Nanobody design against a PTS EIIB type-2 domain

The surface this nanobody covers lies where the two ends of the target chain come together. The target, a PTS EIIB type-2 domain-containing protein from Bacillota, presents hydrophobic side chains from its last helix and nearby strands, bordered by loops with polar and charged residues.

Target sequence: MKIACVCAMGLGSSLILRMTVETALKQLHMKDVEVEVVDTSTARGSQADIIVSSHSFCEQLSDMGVAMIEVVNYTDANYIKEQLQKILFAQ

Starting nanobody: QVQLVESGGGLVQPGGRLRLSCAASGFRIYFVDTQWYRQSPGTERELVAAIRGGGNRTDYGDSVKGRFTISRDNAKTTVYLEMNSLKPEDTATYYCSARILDEEYWGRGTQVTVSS

This is the structural model for those sequences.
């Protein structure tokens, strides 16, 4: 499974978001999950199963048909855990 | 909550084919590792086939490789096991399982009997 953190390149916030996602995955004991940081053009070719990003980037990529986690607070690991659980158990 | 229900088992002659179905509810099968196991009387359960959550990665037990195919239909929330070139040693109860957040869920099983 692949998660793409979509950020503007060169921002320290992109590394923070990746760390927050990795923290959430560790706390959920989710294994074999690849996490990457990409820009929007790279995201379209990444074959990500889940995109984690801001509202504006998630909206820009909404045509991909990929599950989205829209984030306001890039350090909120509990929110990302909740969203991952929703994705797993949603029907 | 989480349920797995197997179907499609039956009696078939050697060289025959069957398609097993695992109807899943309470979770999204696309994101979850799902497996088929089988067990004959007096033996331990053995892994038959697995499909990884996300993407299309699959794994097979050596005794079924090339004869069995695991797949999923996300719209029908169903995992399949296509069994071809069936042999008497394939006779077993077949179980669907899913691992979700360190919890392992099992179906009740479906019987496959390969006999003349």
């Amino acid at each position: 499974m692949k998660i793409a953190c979509v950020c503007a390149m060169g921002l320290g916030s992109s590394l923070i978001l990746r760390m927050t996602v990795e923290t959430a995955l560790k706390q959920l004991h989710m294994k074999d999950v690849e996490v990457e940081v990409v820009d929007t053009s790279t995201a379209r070719g990444s074959q990500a199963d889940i995109i984690v990003s801001s509202h504006s980037f998630c909206e820009q990529l909404s045509d991909m048909g990929v599950a989205m986690i829209e984030v306001v607070n890039y350090t909120d690991a509990n929110y990302i855990k909740e969203q991952l659980q929703k994705i797993l158990f949603a029907q | 909550q989480v349920q797995l229900v197997e179907s499609g088992g039956g009696l078939v002659q050697p060289g025959g084919r069957l398609r097993l179905s695992c109807a899943a509810s309470g979770f999204r099968i696309y994101f979850v590792d799902t497996q088929w196991y089988r067990q004959s009387p007096g033996t331990e359960r053995e892994l038959v086939a697995a499909i990884r959550g996300g993407g299309n990665r699959t794994d097979y037990g050596d005794s079924v490789k090339g004869r069995f195919t695991i797949s999923r239909d996300n719209a029908k929330t169903t995992v399949y096991l296509e069994m071809n070139s069936l042999k008497p040693e394939d006779t077993a109860t077949y179980y669907c399982s899913a691992r979700i957040l360190d919890e392992e869920y099992w179906g009740r099983g479906t019987q496959v009997t390969v006999s003349s």

Numbering is sequential along each chain and follows no antibody scheme. At the start, the binder's CDR1 spans target M1, D49, I50 and the C-terminal stretch, CDR2 forms a salt bridge with target D32, and CDR3 meets target H29, M30, L88 and F89. All structures and binding effects here are computed predictions, not laboratory measurements. Each round makes one or more replacements in the current lead and is judged against it.

Round 1. F31Y, in CDR1, gives a better predicted binder and becomes the current lead. Tyrosine keeps the phenylalanine's contacts with target M1, D49, I50 and I87 and adds a hydrogen bond to the D49 backbone. The likely benefit is a ring that still suits the hydrophobic patch, with a hydroxyl that reaches its polar edge.

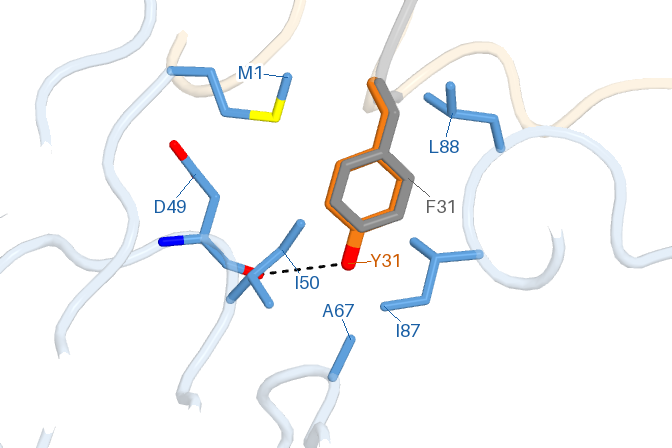
F31Y, with the old side chain gray, the new one orange, and target residues including M1, D49, I50 and I87 blue. In every panel, a dashed line is a polar contact in that particular model; the text goes by what most predictions agree on, which may be fewer bonds.

Round 2. F27Y, also in CDR1, is predicted to be helpful and is kept. The phenylalanine only grazes target residues L88 to Q91, whereas tyrosine settles against F89, and this aromatic contact may explain the gain. Elsewhere, binder Y31 loses its packing and hydrogen bond with target D49, and binder D33 and R99 come near like charges, target D32 and K31 respectively.

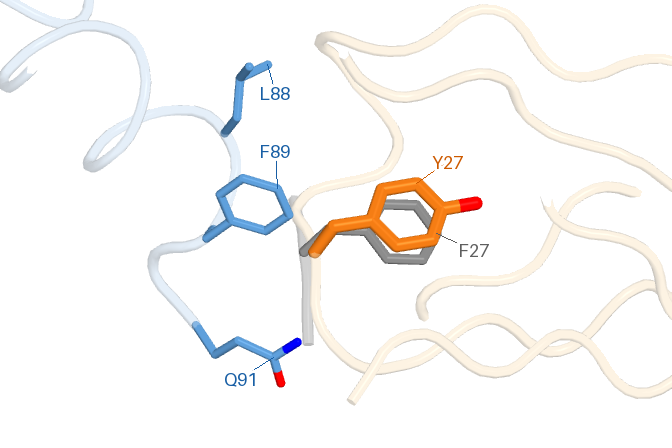
F27Y beside target L88, F89 and Q91.

Round 3. With G53A in CDR2 and D102G in CDR3, the design scores above the current lead, and both replacements carry forward. A53 turns a marginal contact with target M1 into packing and a hydrogen bond between backbones. G102 gives up the aspartate's hydrogen bond and packing with target H29. The M1 contact plausibly outweighs that loss, but neither replacement is tested alone.

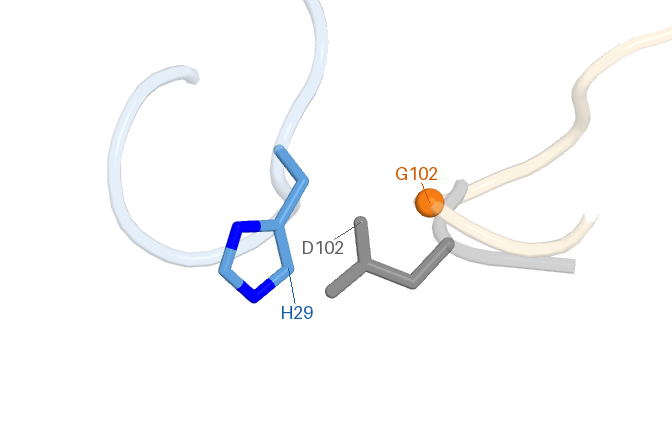
D102G next to target H29.

Round 4. L101M, in CDR3, is predicted to be harmless but no improvement, so leucine stays. Both side chains lie against target L28, M30, Q85, L88 and F89, suggesting that this mostly hydrophobic site accepts either of two similarly sized nonpolar residues.

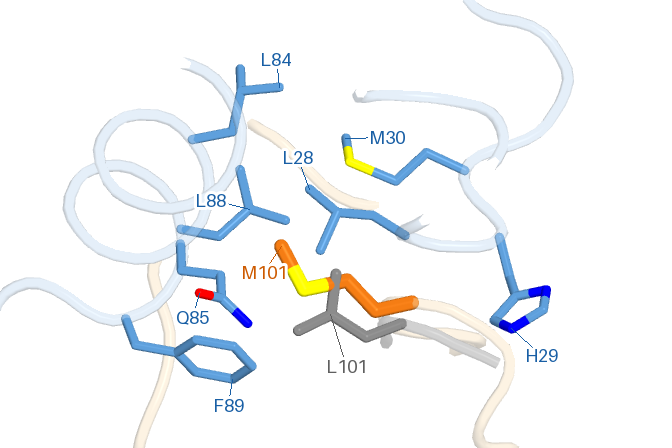
L101M among target L28, M30, Q85, L88 and F89.

Round 5. R28Y in CDR1 together with I100M in CDR3 makes a far poorer predicted binder. Y28 keeps the backbone hydrogen bond to target L88 but shifts its packing from L88 and A90 to F89 and A90. M100 touches target F89 as isoleucine does. Binder V2 and G26 gain contacts with target F89 and A90 respectively, while binder L101 loses target M30. The interface may have shifted unfavorably, through either replacement or both.

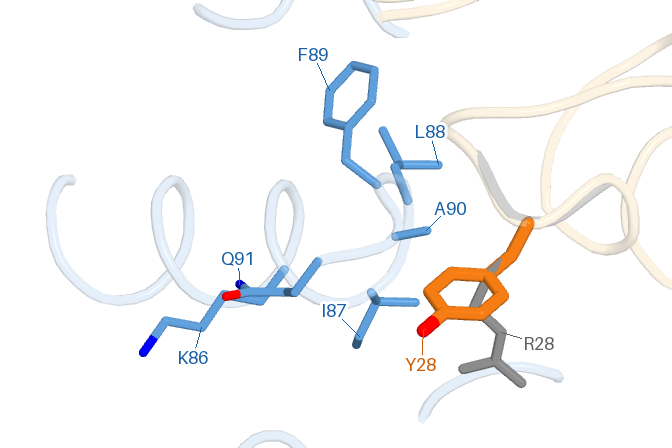
R28Y along target residues K86 to Q91.

Round 6. R28N scores level with the current lead and is not adopted. Asparagine drops the arginine's packing against target L88 and A90, and binder Y31 also loses L88. The backbone hydrogen bond from position 28 to L88 survives, so it probably matters more than that packing.

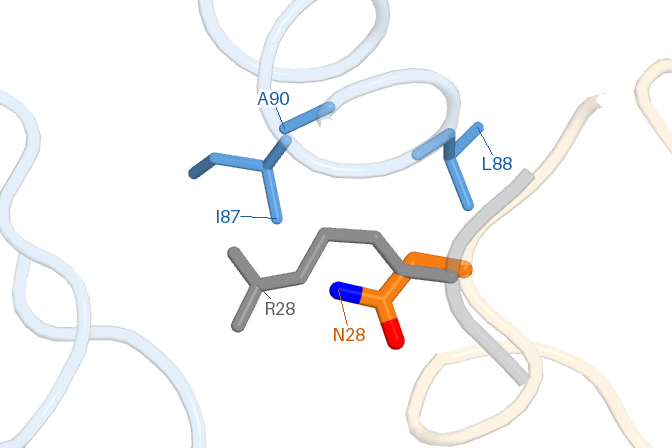
R28N near target I87, L88 and A90.

Round 7. R52K, in CDR2, leaves predicted binding about the same, and arginine remains. Although R52 pairs with target D32 in the starting design, it has no consistent partner in the current lead, and lysine only brushes D32. There seems to be little here to lose.

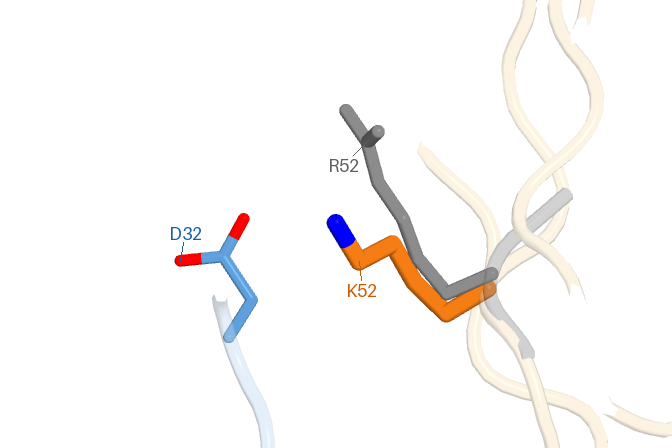
R52K and target D32.

Round 8. The CDR1 pair Y30G and Y31F is predicted to be very harmful. Glycine removes Y30's hydrogen bond and packing with target D49. F31 still covers target M1, I50 and I87, exchanging L88 for D49. Losing the Y30 side chain is a plausible cause, but the pair also undoes the first round's replacement, so the cost cannot be divided.

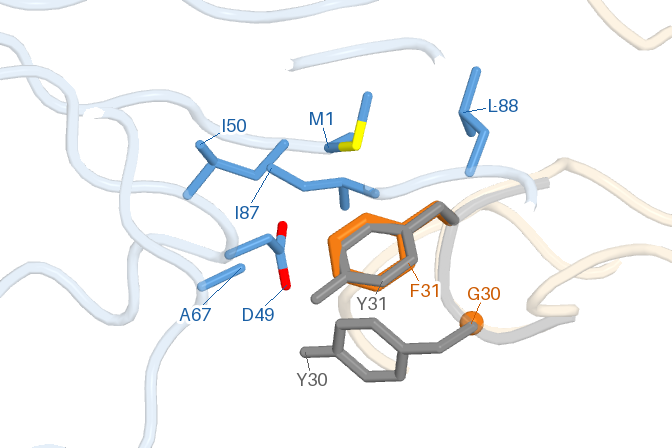
Y30G and Y31F with target M1, D49, I50, I87 and L88.

Round 9. A53S is neither a better nor a poorer predicted binder, so alanine is retained. Serine loses the packing against target M1 but preserves the main-chain hydrogen bond, which hints that this bond is the more useful contact.

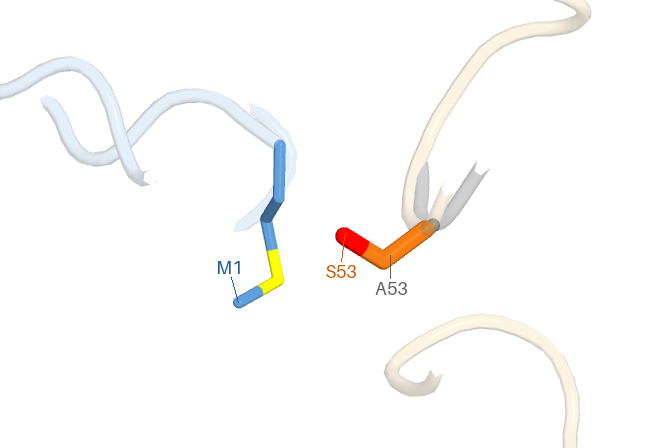
A53S beside target M1.

Round 10. Y31H scores far below the current lead. Histidine holds on to target I87 and L88 but no longer reaches M1 or I50. Neighboring contacts go too: binder Y27 leaves target F89, R28 stops packing against L88, and Y30 loses its hydrogen bond to D49, although the binder's G54 backbone gains one. A smaller, more polar ring apparently seats CDR1 less well on this hydrophobic patch.

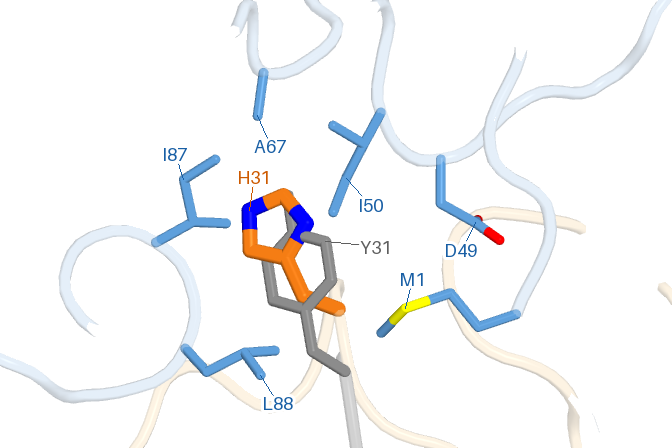
Y31H with target M1, D49, I50, I87 and L88.

Round 11. Combining G54V in CDR2 with I100F in CDR3 yields a much poorer predicted binder. In the current lead, G54 sits at the fringe of target D49 and I100 rests on target F89. The variant cannot be placed reliably on the target, so there are no new contacts to explain the result.

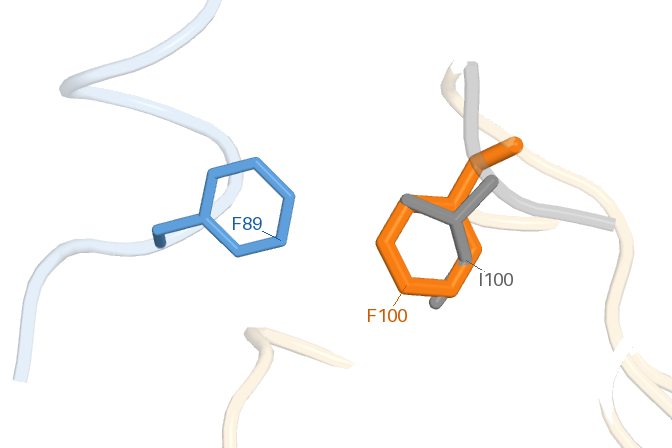
I100F by target F89, with the variant laid onto the earlier design's pose.

Round 12. L101Y is predicted to be strongly harmful. Tyrosine touches the same target residues as leucine and adds a hydrogen bond to the Q85 backbone, while binder R28 gains one to the backbone of target I87. These contacts do not explain the drop. Since methionine is tolerated, the bulky, rigid ring or its hydroxyl may fit poorly.

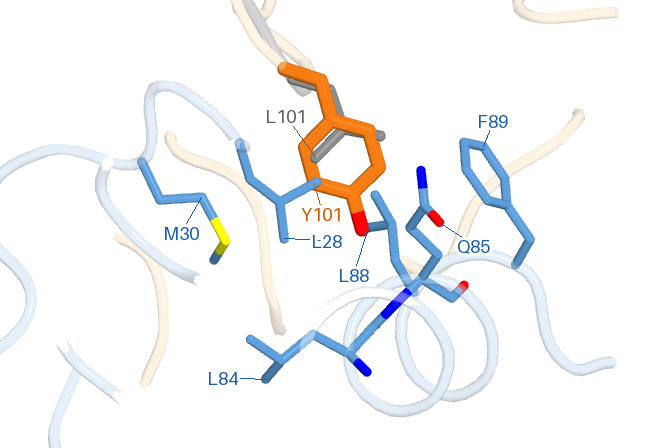
L101Y among target L28, M30, Q85, L88 and F89.

Round 13. V32I, in CDR1, is predicted to be harmless, and the current lead stands. The larger side chain makes fuller contact with target L88, but binder L101 loses target M30, so gain and loss may cancel.

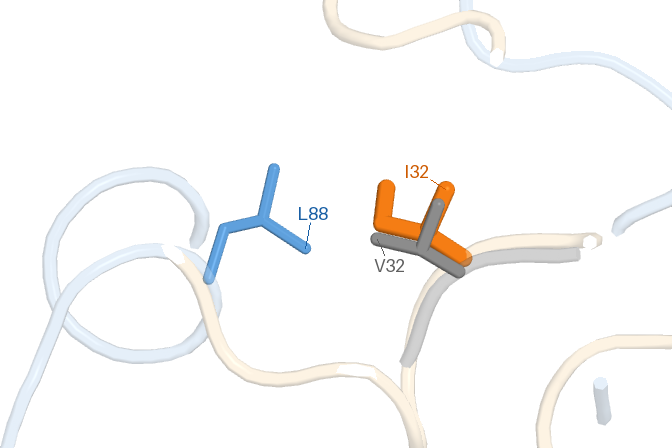
V32I next to target L88.

Round 14. With R28I the design scores about the same, and arginine again stays. Isoleucine reproduces both the backbone hydrogen bond to target L88 and the packing against L88 and A90. As with asparagine, the positive charge appears dispensable.

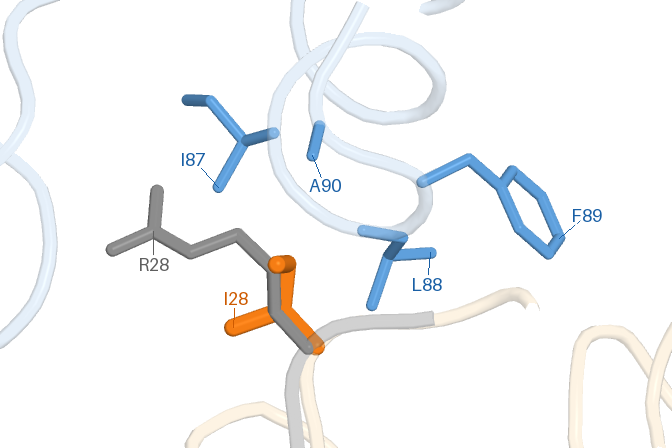
R28I alongside target I87, L88, F89 and A90.

Round 15. G54A scores far below the current lead. Where glycine hardly meets target D49, alanine forms a hydrogen bond to it through the binder's backbone, so the contacts do not account for the loss. Perhaps CDR2 needs a backbone shape that glycine adopts easily, or lacks room for a methyl group.

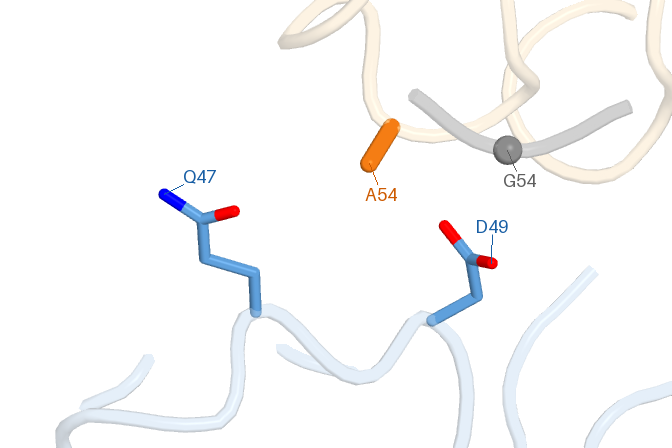
G54A near target Q47 and D49.

Round 16. G26I with R28W, both in CDR1, is predicted to be very harmful. Beforehand, G26 skims target F89, while R28 bonds to the L88 backbone and lies against L88 and A90. No dependable binding geometry emerges for the variant. Added bulk may disturb the loop, but neither replacement can be singled out.

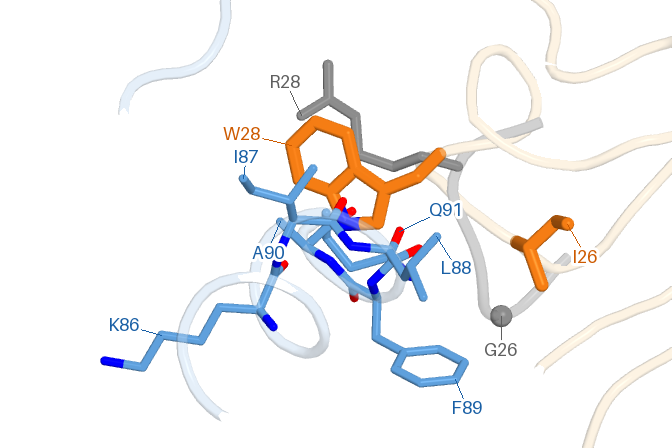
G26I and R28W overlaid on the earlier design's pose, with target K86 to Q91.

Round 17. G54L plus I100L gives a far poorer predicted binder. Its placement is too uncertain to show what becomes of the contacts at target D49 and F89. Because G54A is harmful alone, losing the glycine could suffice here and in round 11, which leaves the effect of position 100 unresolved.

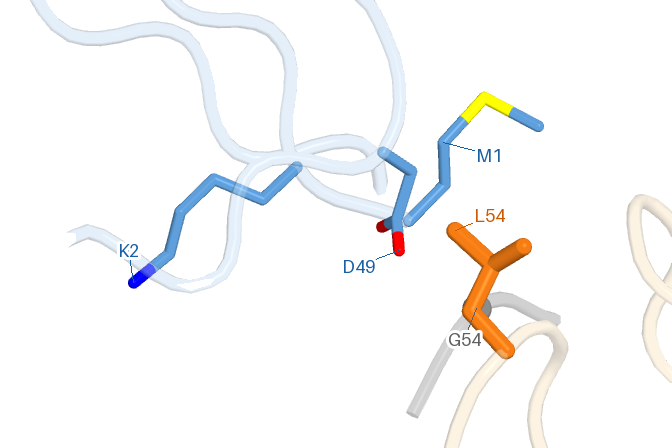
G54L superimposed on the earlier design's pose, with target M1, K2 and D49.

The best design overall is the one from round 3, carrying F27Y, F31Y, G53A and D102G. It is a far better predicted binder than the start, and its interface is modelled with confidence.

Final nanobody: QVQLVESGGGLVQPGGRLRLSCAASGYRIYYVDTQWYRQSPGTERELVAAIRAGGNRTDYGDSVKGRFTISRDNAKTTVYLEMNSLKPEDTATYYCSARILGEEYWGRGTQVTVSS

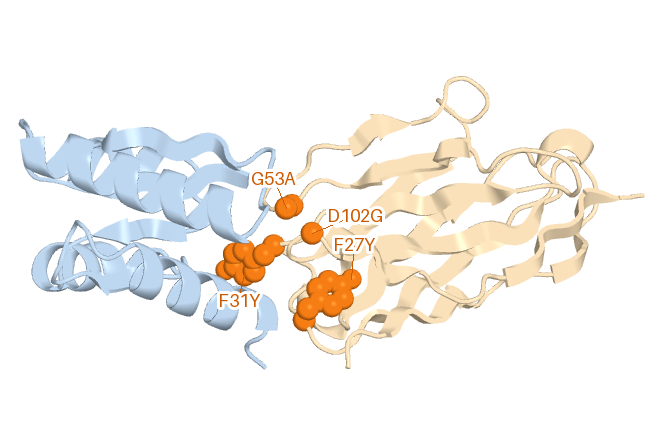
The final complex, with the target pale blue, the binder pale orange, and side chains that differ from the start as orange spheres.

For this target, the predictions favor tyrosines in CDR1: Y27 against target F89, Y30 hydrogen bonded to target D49, and Y31 over target M1, I50, I87 and L88. In CDR3 they favor leucine or methionine at 101, lying among target L28, M30, L88 and F89. Isoleucine at 100, on target F89, is the cautious choice, since it is never varied alone. Binder positions 28 and 53 supply backbone hydrogen bonds to target L88 and M1 and allow some freedom: arginine, asparagine or isoleucine at 28, and alanine or serine at 53.

The predictions argue against replacing binder G54 and against histidine at 31 or tyrosine at 101. Glycine at 30, isoleucine at 26 and aromatics at 28 are also suspect, though only from paired replacements. An extra hydrogen bond is not enough reason to accept a change, as variants at 54 and 101 gain such bonds and are still much poorer predicted binders.